Biochemist: The target is bacterial peptide deformylase: MKLVTGEKTPVLRSNAQPVEKVTPEIRSLIRNMRKKMKEWHGVGLAAPQIGLNLQIFVAEIGYTPEYEGKFYAFINPQIISTSAKINEMEEGCLSIPLKAGTIKRHERVTIQGLNEMGKKVKVKASGFLARVFQHEVDHLNGKLFIDTASDMRNIAES

The starting design is a 65-residue minibinder: MSPEEKFRKFFKDELEELFGVKLSKRARKELDKLFDEYFEDPGKYSEWEVFAIASRIVIKYINDQ

Predicted complex (target, then binder):
């Protein structure tokens, strides 16, 4: 599983295809995406970022080597409502290395789809979690944070 | 409030909401140390990365009272 980078890379700019059935292979893919996301120190990962044109993303916030964080997996996600209230924060992206930019996002969203077990889920999120969900759903629509970012800057290599 | 004070309050409030907790004294102290490091060298992290690291601090102390 290899990270896809570059703002013009075709799979990052395509509309991802729906998953028709949550198979054992899809569940295995999600587990591997979770592992790679953590290995790359990300809080979210969409399937296009690993070269797969599928409507799947994972997110996990707060994980350490000793502790699992709050984990989310969404298959065929849809943001079905958003708040009028907007907030701003710098974002980065594993697929656009060493860049940050300021992005306006909805303070709250309701997202629905299937989880890794193929069960219907609906999650109300606010703040940073809402931001991560909006960021990852953008990947499934061929959008990158740099498309709308202001105040772009470079991040030093660690 | 200064921009820095607003930043610290915003992040702490967002973390409490995300994890459904009240931040312990130990968590608040370590978070403030992280924010101090960020303000000393902002080129090292995006705000997104600072929030990700801060979230790990919250989880580290999740069972403190």

How does it sit?

Structural biologist: All the structures and binding outcomes here are computed, not measured. The binder's third helix sets W48 among target V43, E91, F128, R131, V132 and H135. Its first helix lays L18 and F19 against target I61, and the loop before helix 3 makes backbone hydrogen bonds to the target's C-terminal stretch.

Biochemist: Binder A52, in helix 3, just grazes target V43. Does A52E improve, impair or maintain binding?

Structural biologist: It likely impairs it. The glutamate packs against V43, but placing a charge beside that hydrophobic side chain may cost more than the contact returns.

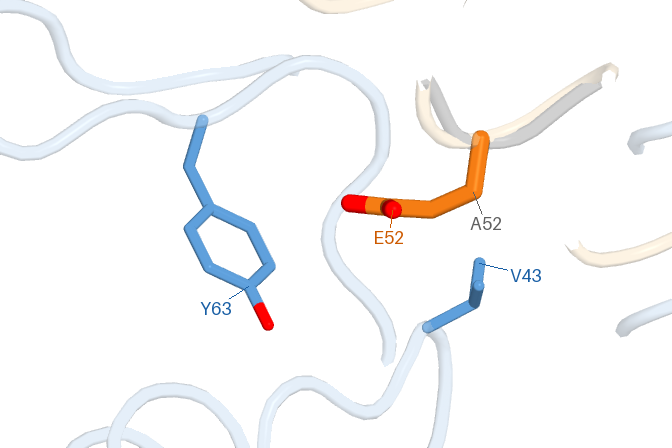
A52E near target V43 and Y63, with the old side chain gray, the new one orange and target residues blue. Here and below, any dashes link polar atoms that lie close in one sampled model; a bond that most other predictions lack is treated as absent in the text.

Biochemist: Binder E47 and W48 both hydrogen-bond to target E90, and W48 fills that pocket. Would I regret ordering E47N with W48I?

Structural biologist: Probably: predicted binding is far worse, and the mutant has no reliable placement. Isoleucine plausibly cannot fill the tryptophan's space, though either change could be responsible.

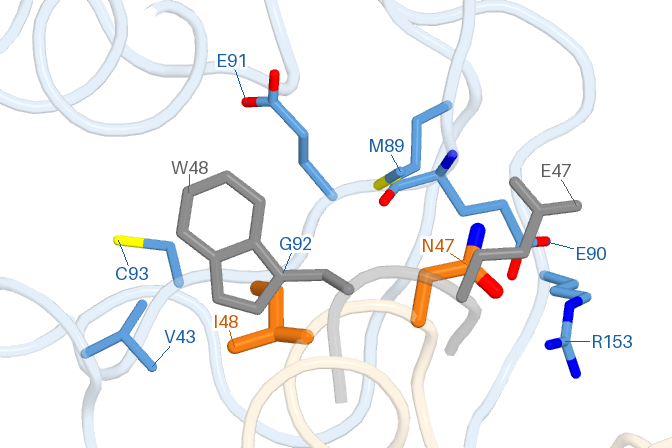
W48I and E47N overlaid on the earlier pose, near target V43, E90 and E91.

Biochemist: Binder loop residue S46 brushes target E90, A100, R153 and I155. Would you expect S46H to help engagement?

Structural biologist: No, it should hinder it. Histidine lies against target E90, E91, G92, A100 and I155, but binder L18 loses its backbone hydrogen bond to target K70. Perhaps the larger ring shifts the whole binder.

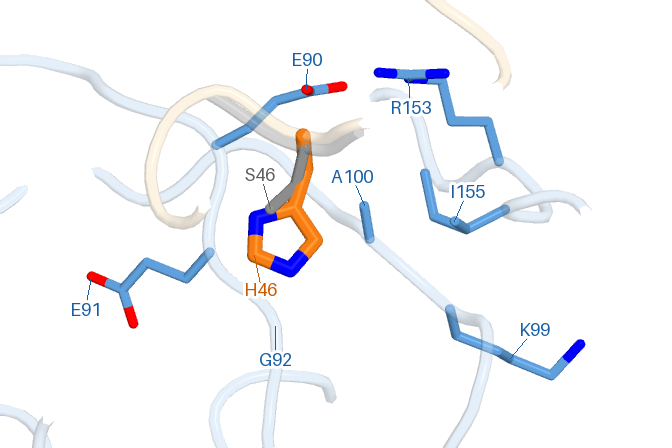
S46H among target E90, E91, G92, A100 and I155.

Biochemist: G20, in the loop after the binder's first helix, makes no lasting target contact. Does G20E retain less affinity than the starting design?

Structural biologist: No, it is predicted to hold more, and becomes the best design so far. The glutamate finds no steady partner either, so contacts don't explain the gain.

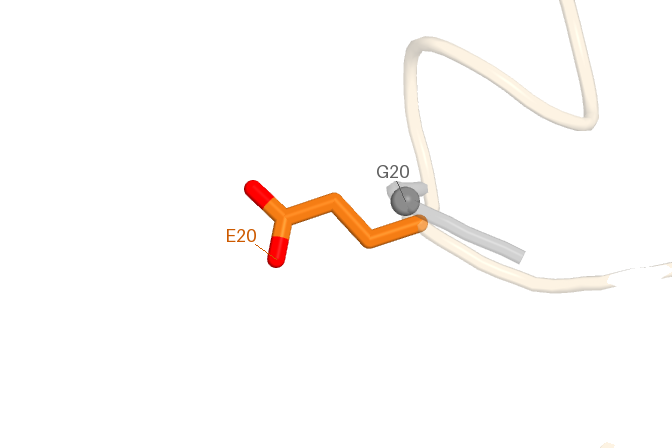
G20E, with no target residue close enough to draw.

Biochemist: We keep G20E, then. In helix 3, E49 grazes target I155, while R56 rests on target G62, Y63 and T64. Does E49N with R56K gain affinity?

Structural biologist: No, modelled affinity falls. Lysine keeps the same partners while asparagine loses touch with I155, which points tentatively to E49N.

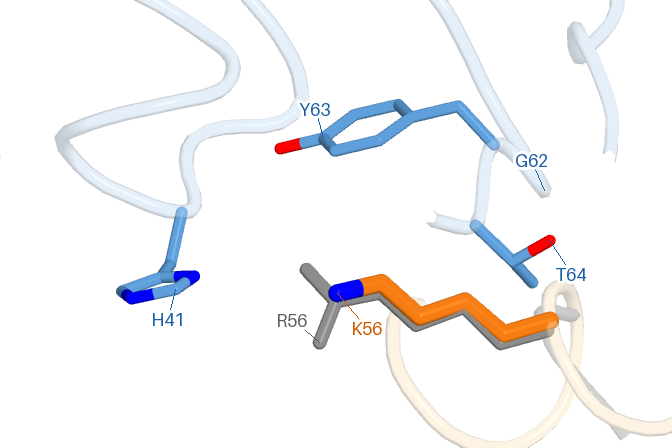
R56K beside target G62, Y63 and T64.

Biochemist: Now pair E49N with S55A, also in helix 3, where serine lightly touches target I61 and G62. What is your estimate?

Structural biologist: Binding is likely maintained, and neither change is kept. N49 again lacks a steady contact, but A55 settles against I61. That small hydrophobic contact may offset a cost at binder position 49.

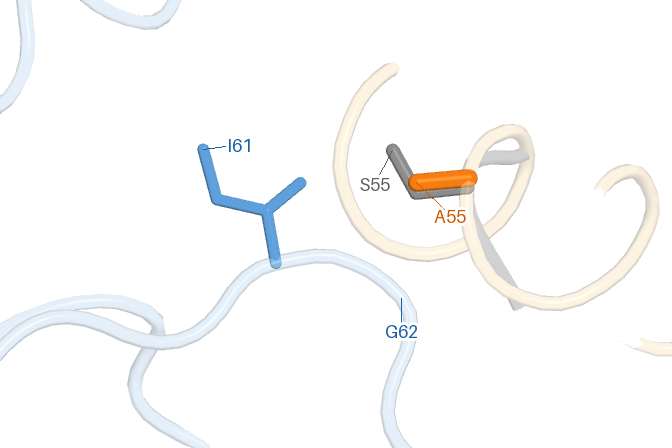
S55A beside target I61 and G62.

Biochemist: Binder L18 and F19 together cover target I61, K70 and L129, while S46 brushes target E90 and E47 hydrogen-bonds to it. Would I regret ordering L18Q, F19H, S46D and E47L together?

Structural biologist: Probably. Computed binding drops sharply, with no dependable pose. Polar replacements may spoil the hydrophobic patch, and aspartate may repel E90, but I can't separate the effects.

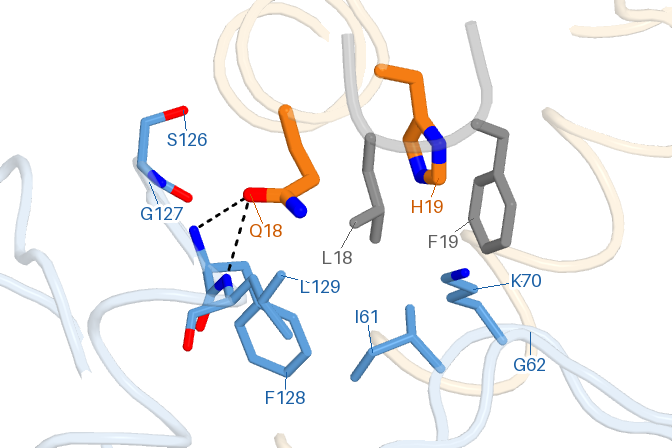
L18Q and F19H near target I61, K70 and L129.

Biochemist: Along helix 3, R56 lies on target G62, Y63 and T64, and I59 on target G62 and Y67. Should R56K with I59V help engagement?

Structural biologist: Yes, it should, and both join G20E in the best design so far. The slightly smaller side chains keep the same partners, so the contacts reveal neither the reason nor which change matters.

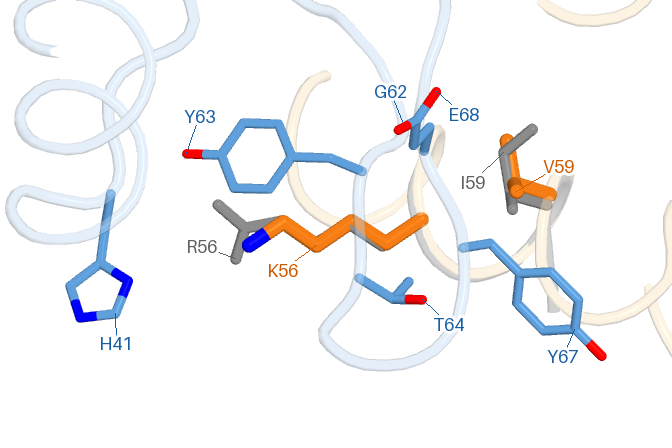
R56K and I59V against target G62, Y63, T64 and Y67.

Biochemist: In helix 1, F11 leans on target M89 and E17 hydrogen-bonds to target S126. Does the F11W, E17K mutant retain less affinity than the best design so far?

Structural biologist: Yes, far less in the prediction. Tryptophan still meets M89, as binder E47 now does, but lysine only grazes S126. The lost hydrogen bond, reversed charge or bulkier ring could each contribute.

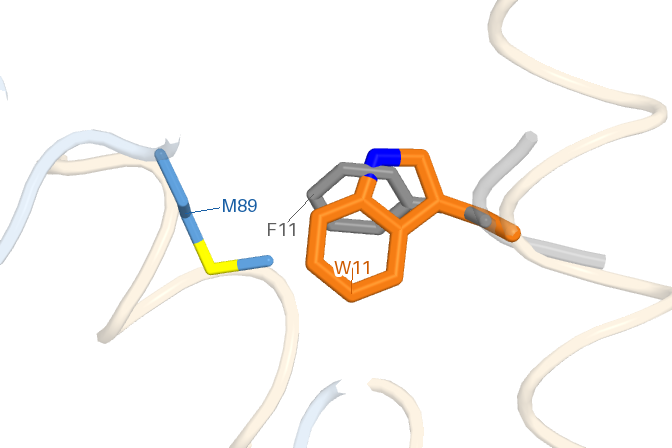
F11W beside target M89.

Biochemist: Next come F7L, F11I, E16D and S55G. In helix 1, F7 and E16 lack steady target contacts and F11 meets target M89; S55 skims target I61 and G62. Is this a gain in affinity?

Structural biologist: No, a large predicted loss. I11 no longer holds M89, and G55 only brushes G62. Binder L18 loses target L129 and V59 loses target Y67, although binder N63 and D64 reach Y67 and E14 meets target G127. Lost hydrophobic packing may outweigh those additions.

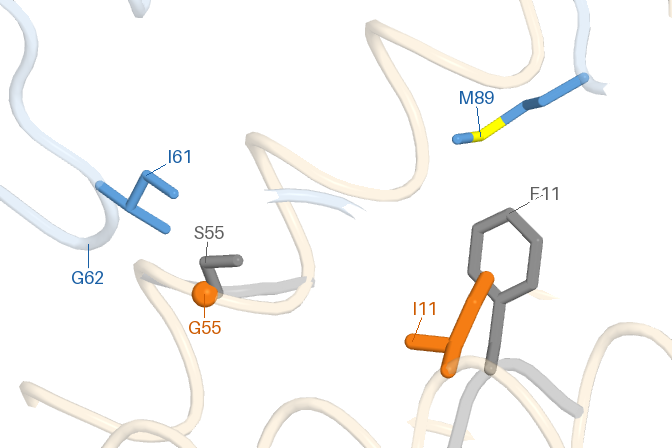
S55G and F11I with target I61, G62 and M89.

Biochemist: What about E49N alone, replacing the glutamate that grazes target I155? Is binding better, worse or the same?

Structural biologist: Likely worse. The I155 contact disappears, although binder S55 now packs against target I61. So this change has a cost of its own here, which so faint a contact hardly explains.

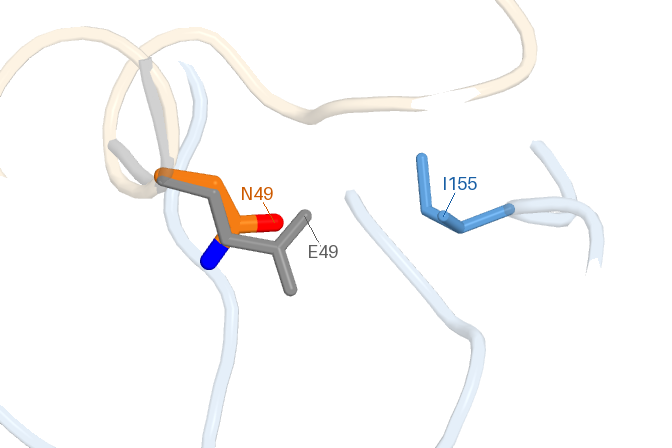
E49N near target I155.

Biochemist: F10, in helix 1, has only a glancing contact with target M89. Would I regret ordering F10A?

Structural biologist: Probably, as modelled binding is much worse. Alanine loses that contact, while binder E47 picks up M89. The ring may support the binder's own helix packing, something target contacts wouldn't show.

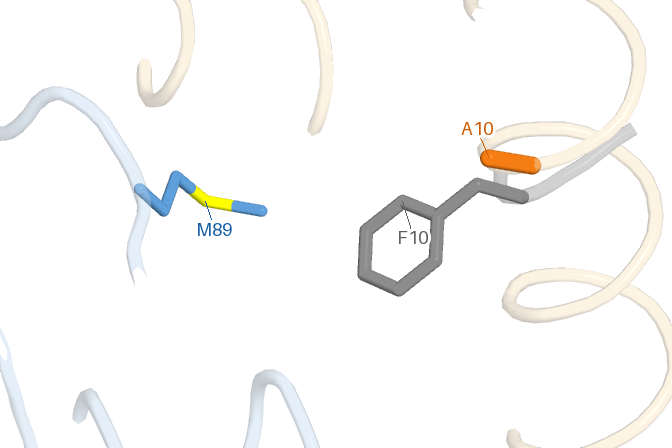
F10A near target M89.

Biochemist: In helix 1, E14 hydrogen-bonds to the backbone of target F128 but sits near the like-charged target E107. In helix 3, E49 grazes target I155, I53 has no steady partner, and S55 skims target I61 and G62. Would E14D, E49N, I53K and S55A together help engagement?

Structural biologist: Yes, they should, making this the best design so far. D14 keeps the hydrogen bond, packs against target G127 and is no longer close to E107. A55 rests on I61, N49 brushes the target's tail, and K53 has no lasting contact. Binder K44 and Y45 also gain contacts with target E157. Less repulsion and closer packing are plausible reasons, but no single change can take the credit.

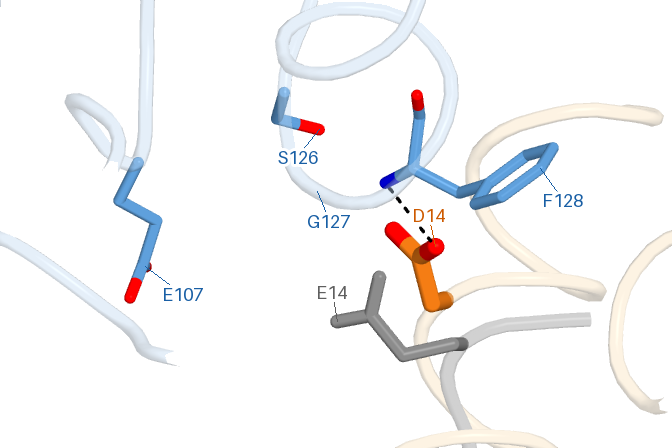
E14D among target E107, G127 and F128.

Biochemist: From there, take D14H, K44R, N49L and V59F. Binder D14 holds target G127 and F128, loop residue K44 pairs with the target's backbone and forms a salt bridge to its E157, N49 brushes that tail, and V59 meets target G62 and Y67. Does this mutant retain less affinity?

Structural biologist: Yes, far less is predicted, and its placement is uncertain. Larger rings at binder positions 14 and 59 might crowd the target's loops, though any of the four changes could contribute.

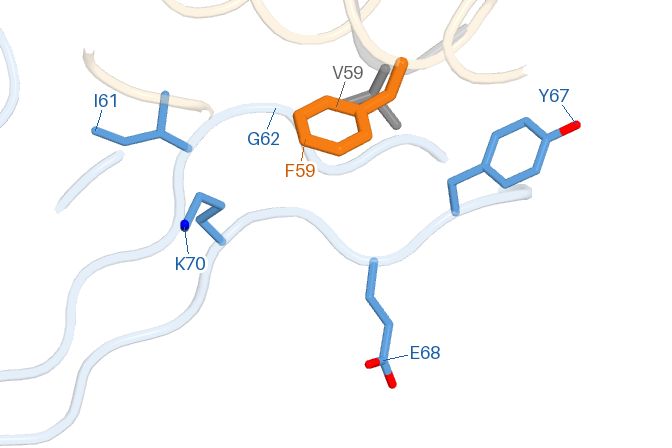
V59F overlaid on the earlier pose, near target G62 and Y67.

Biochemist: Binder F19 lies against target I61 and K70, and W48 occupies its pocket. Does F19D with W48L raise affinity?

Structural biologist: No, computed affinity falls steeply, and no convincing pose emerges. Removing two aromatic anchors while putting a charge beside I61 is the likely cause.

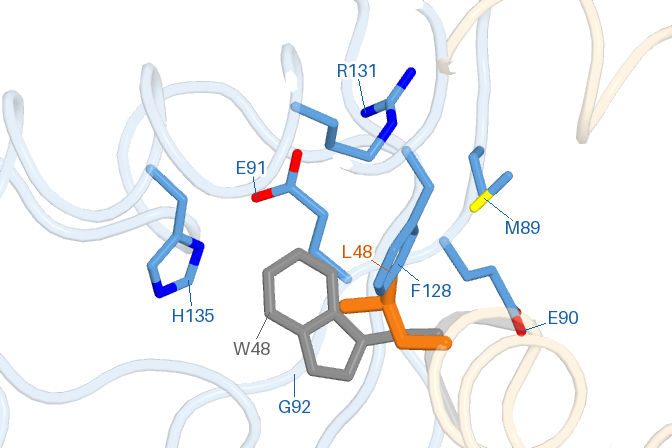
W48L overlaid on the earlier pose, near target E91, F128, R131 and H135.

Biochemist: Consider L18Y, F19Y, E47K and K56L. Binder L18 and F19 cover the patch around target I61, E47 contacts target M89 and E90, and K56 rests on target G62 and T64. Would binding improve, suffer or hold?

Structural biologist: It likely suffers badly, with no trustworthy pose to inspect. The tyrosines may be too large or polar for that patch, and any attraction between K47 and target E90 appears insufficient to compensate.

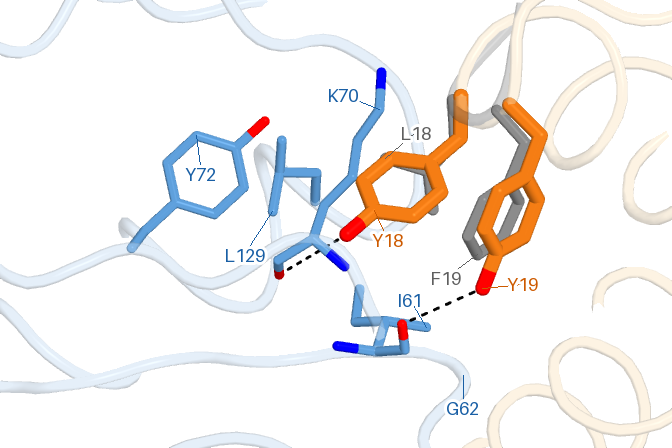
L18Y and F19Y near target I61, K70 and L129.

Biochemist: Which design comes out best overall?

Structural biologist: The one carrying E14D, G20E, E49N, I53K, S55A, R56K and I59V: MSPEEKFRKFFKDDLEELFEVKLSKRARKELDKLFDEYFEDPGKYSEWNVFAKAAKIVVKYINDQ

It is predicted to bind far better than the start, with a confidently modelled interface.

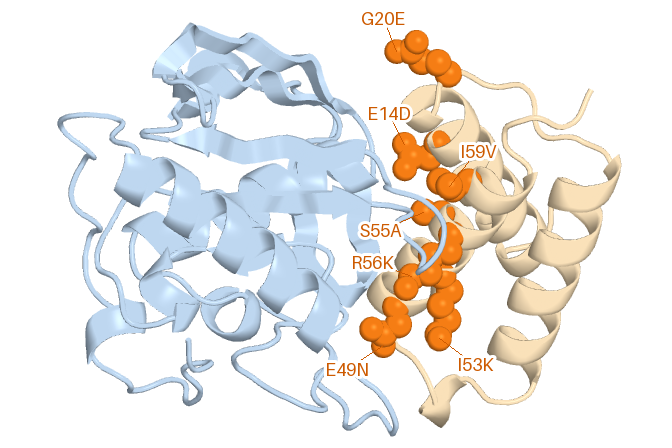
The final complex, with the target pale blue, the binder pale orange and side chains that differ from the start as orange spheres.

Biochemist: So what does this target want from a binder?

Structural biologist: The predictions favor a hydrophobic center: W48 in the pocket, F51 on target F128, F11 on target M89, and L18 and F19 around target I61. Around it, binder D14, E17 and E47 supply hydrogen bonds, and loop residues 42 to 45 hold the target's tail through their backbone. Salt bridges join binder E17 to target R108 and binder K44 to target E157.

They also favor glutamate at binder position 20 and, though only seen in combinations, the shorter D14, A55, K56 and V59. They argue against glutamate at 52, histidine at 46, E49N alone, and trimming F10 to alanine despite its faint contact. Every mutant replacing L18, F19 or W48 is predicted to bind far worse, always with several changes at once, so those anchors are best left intact.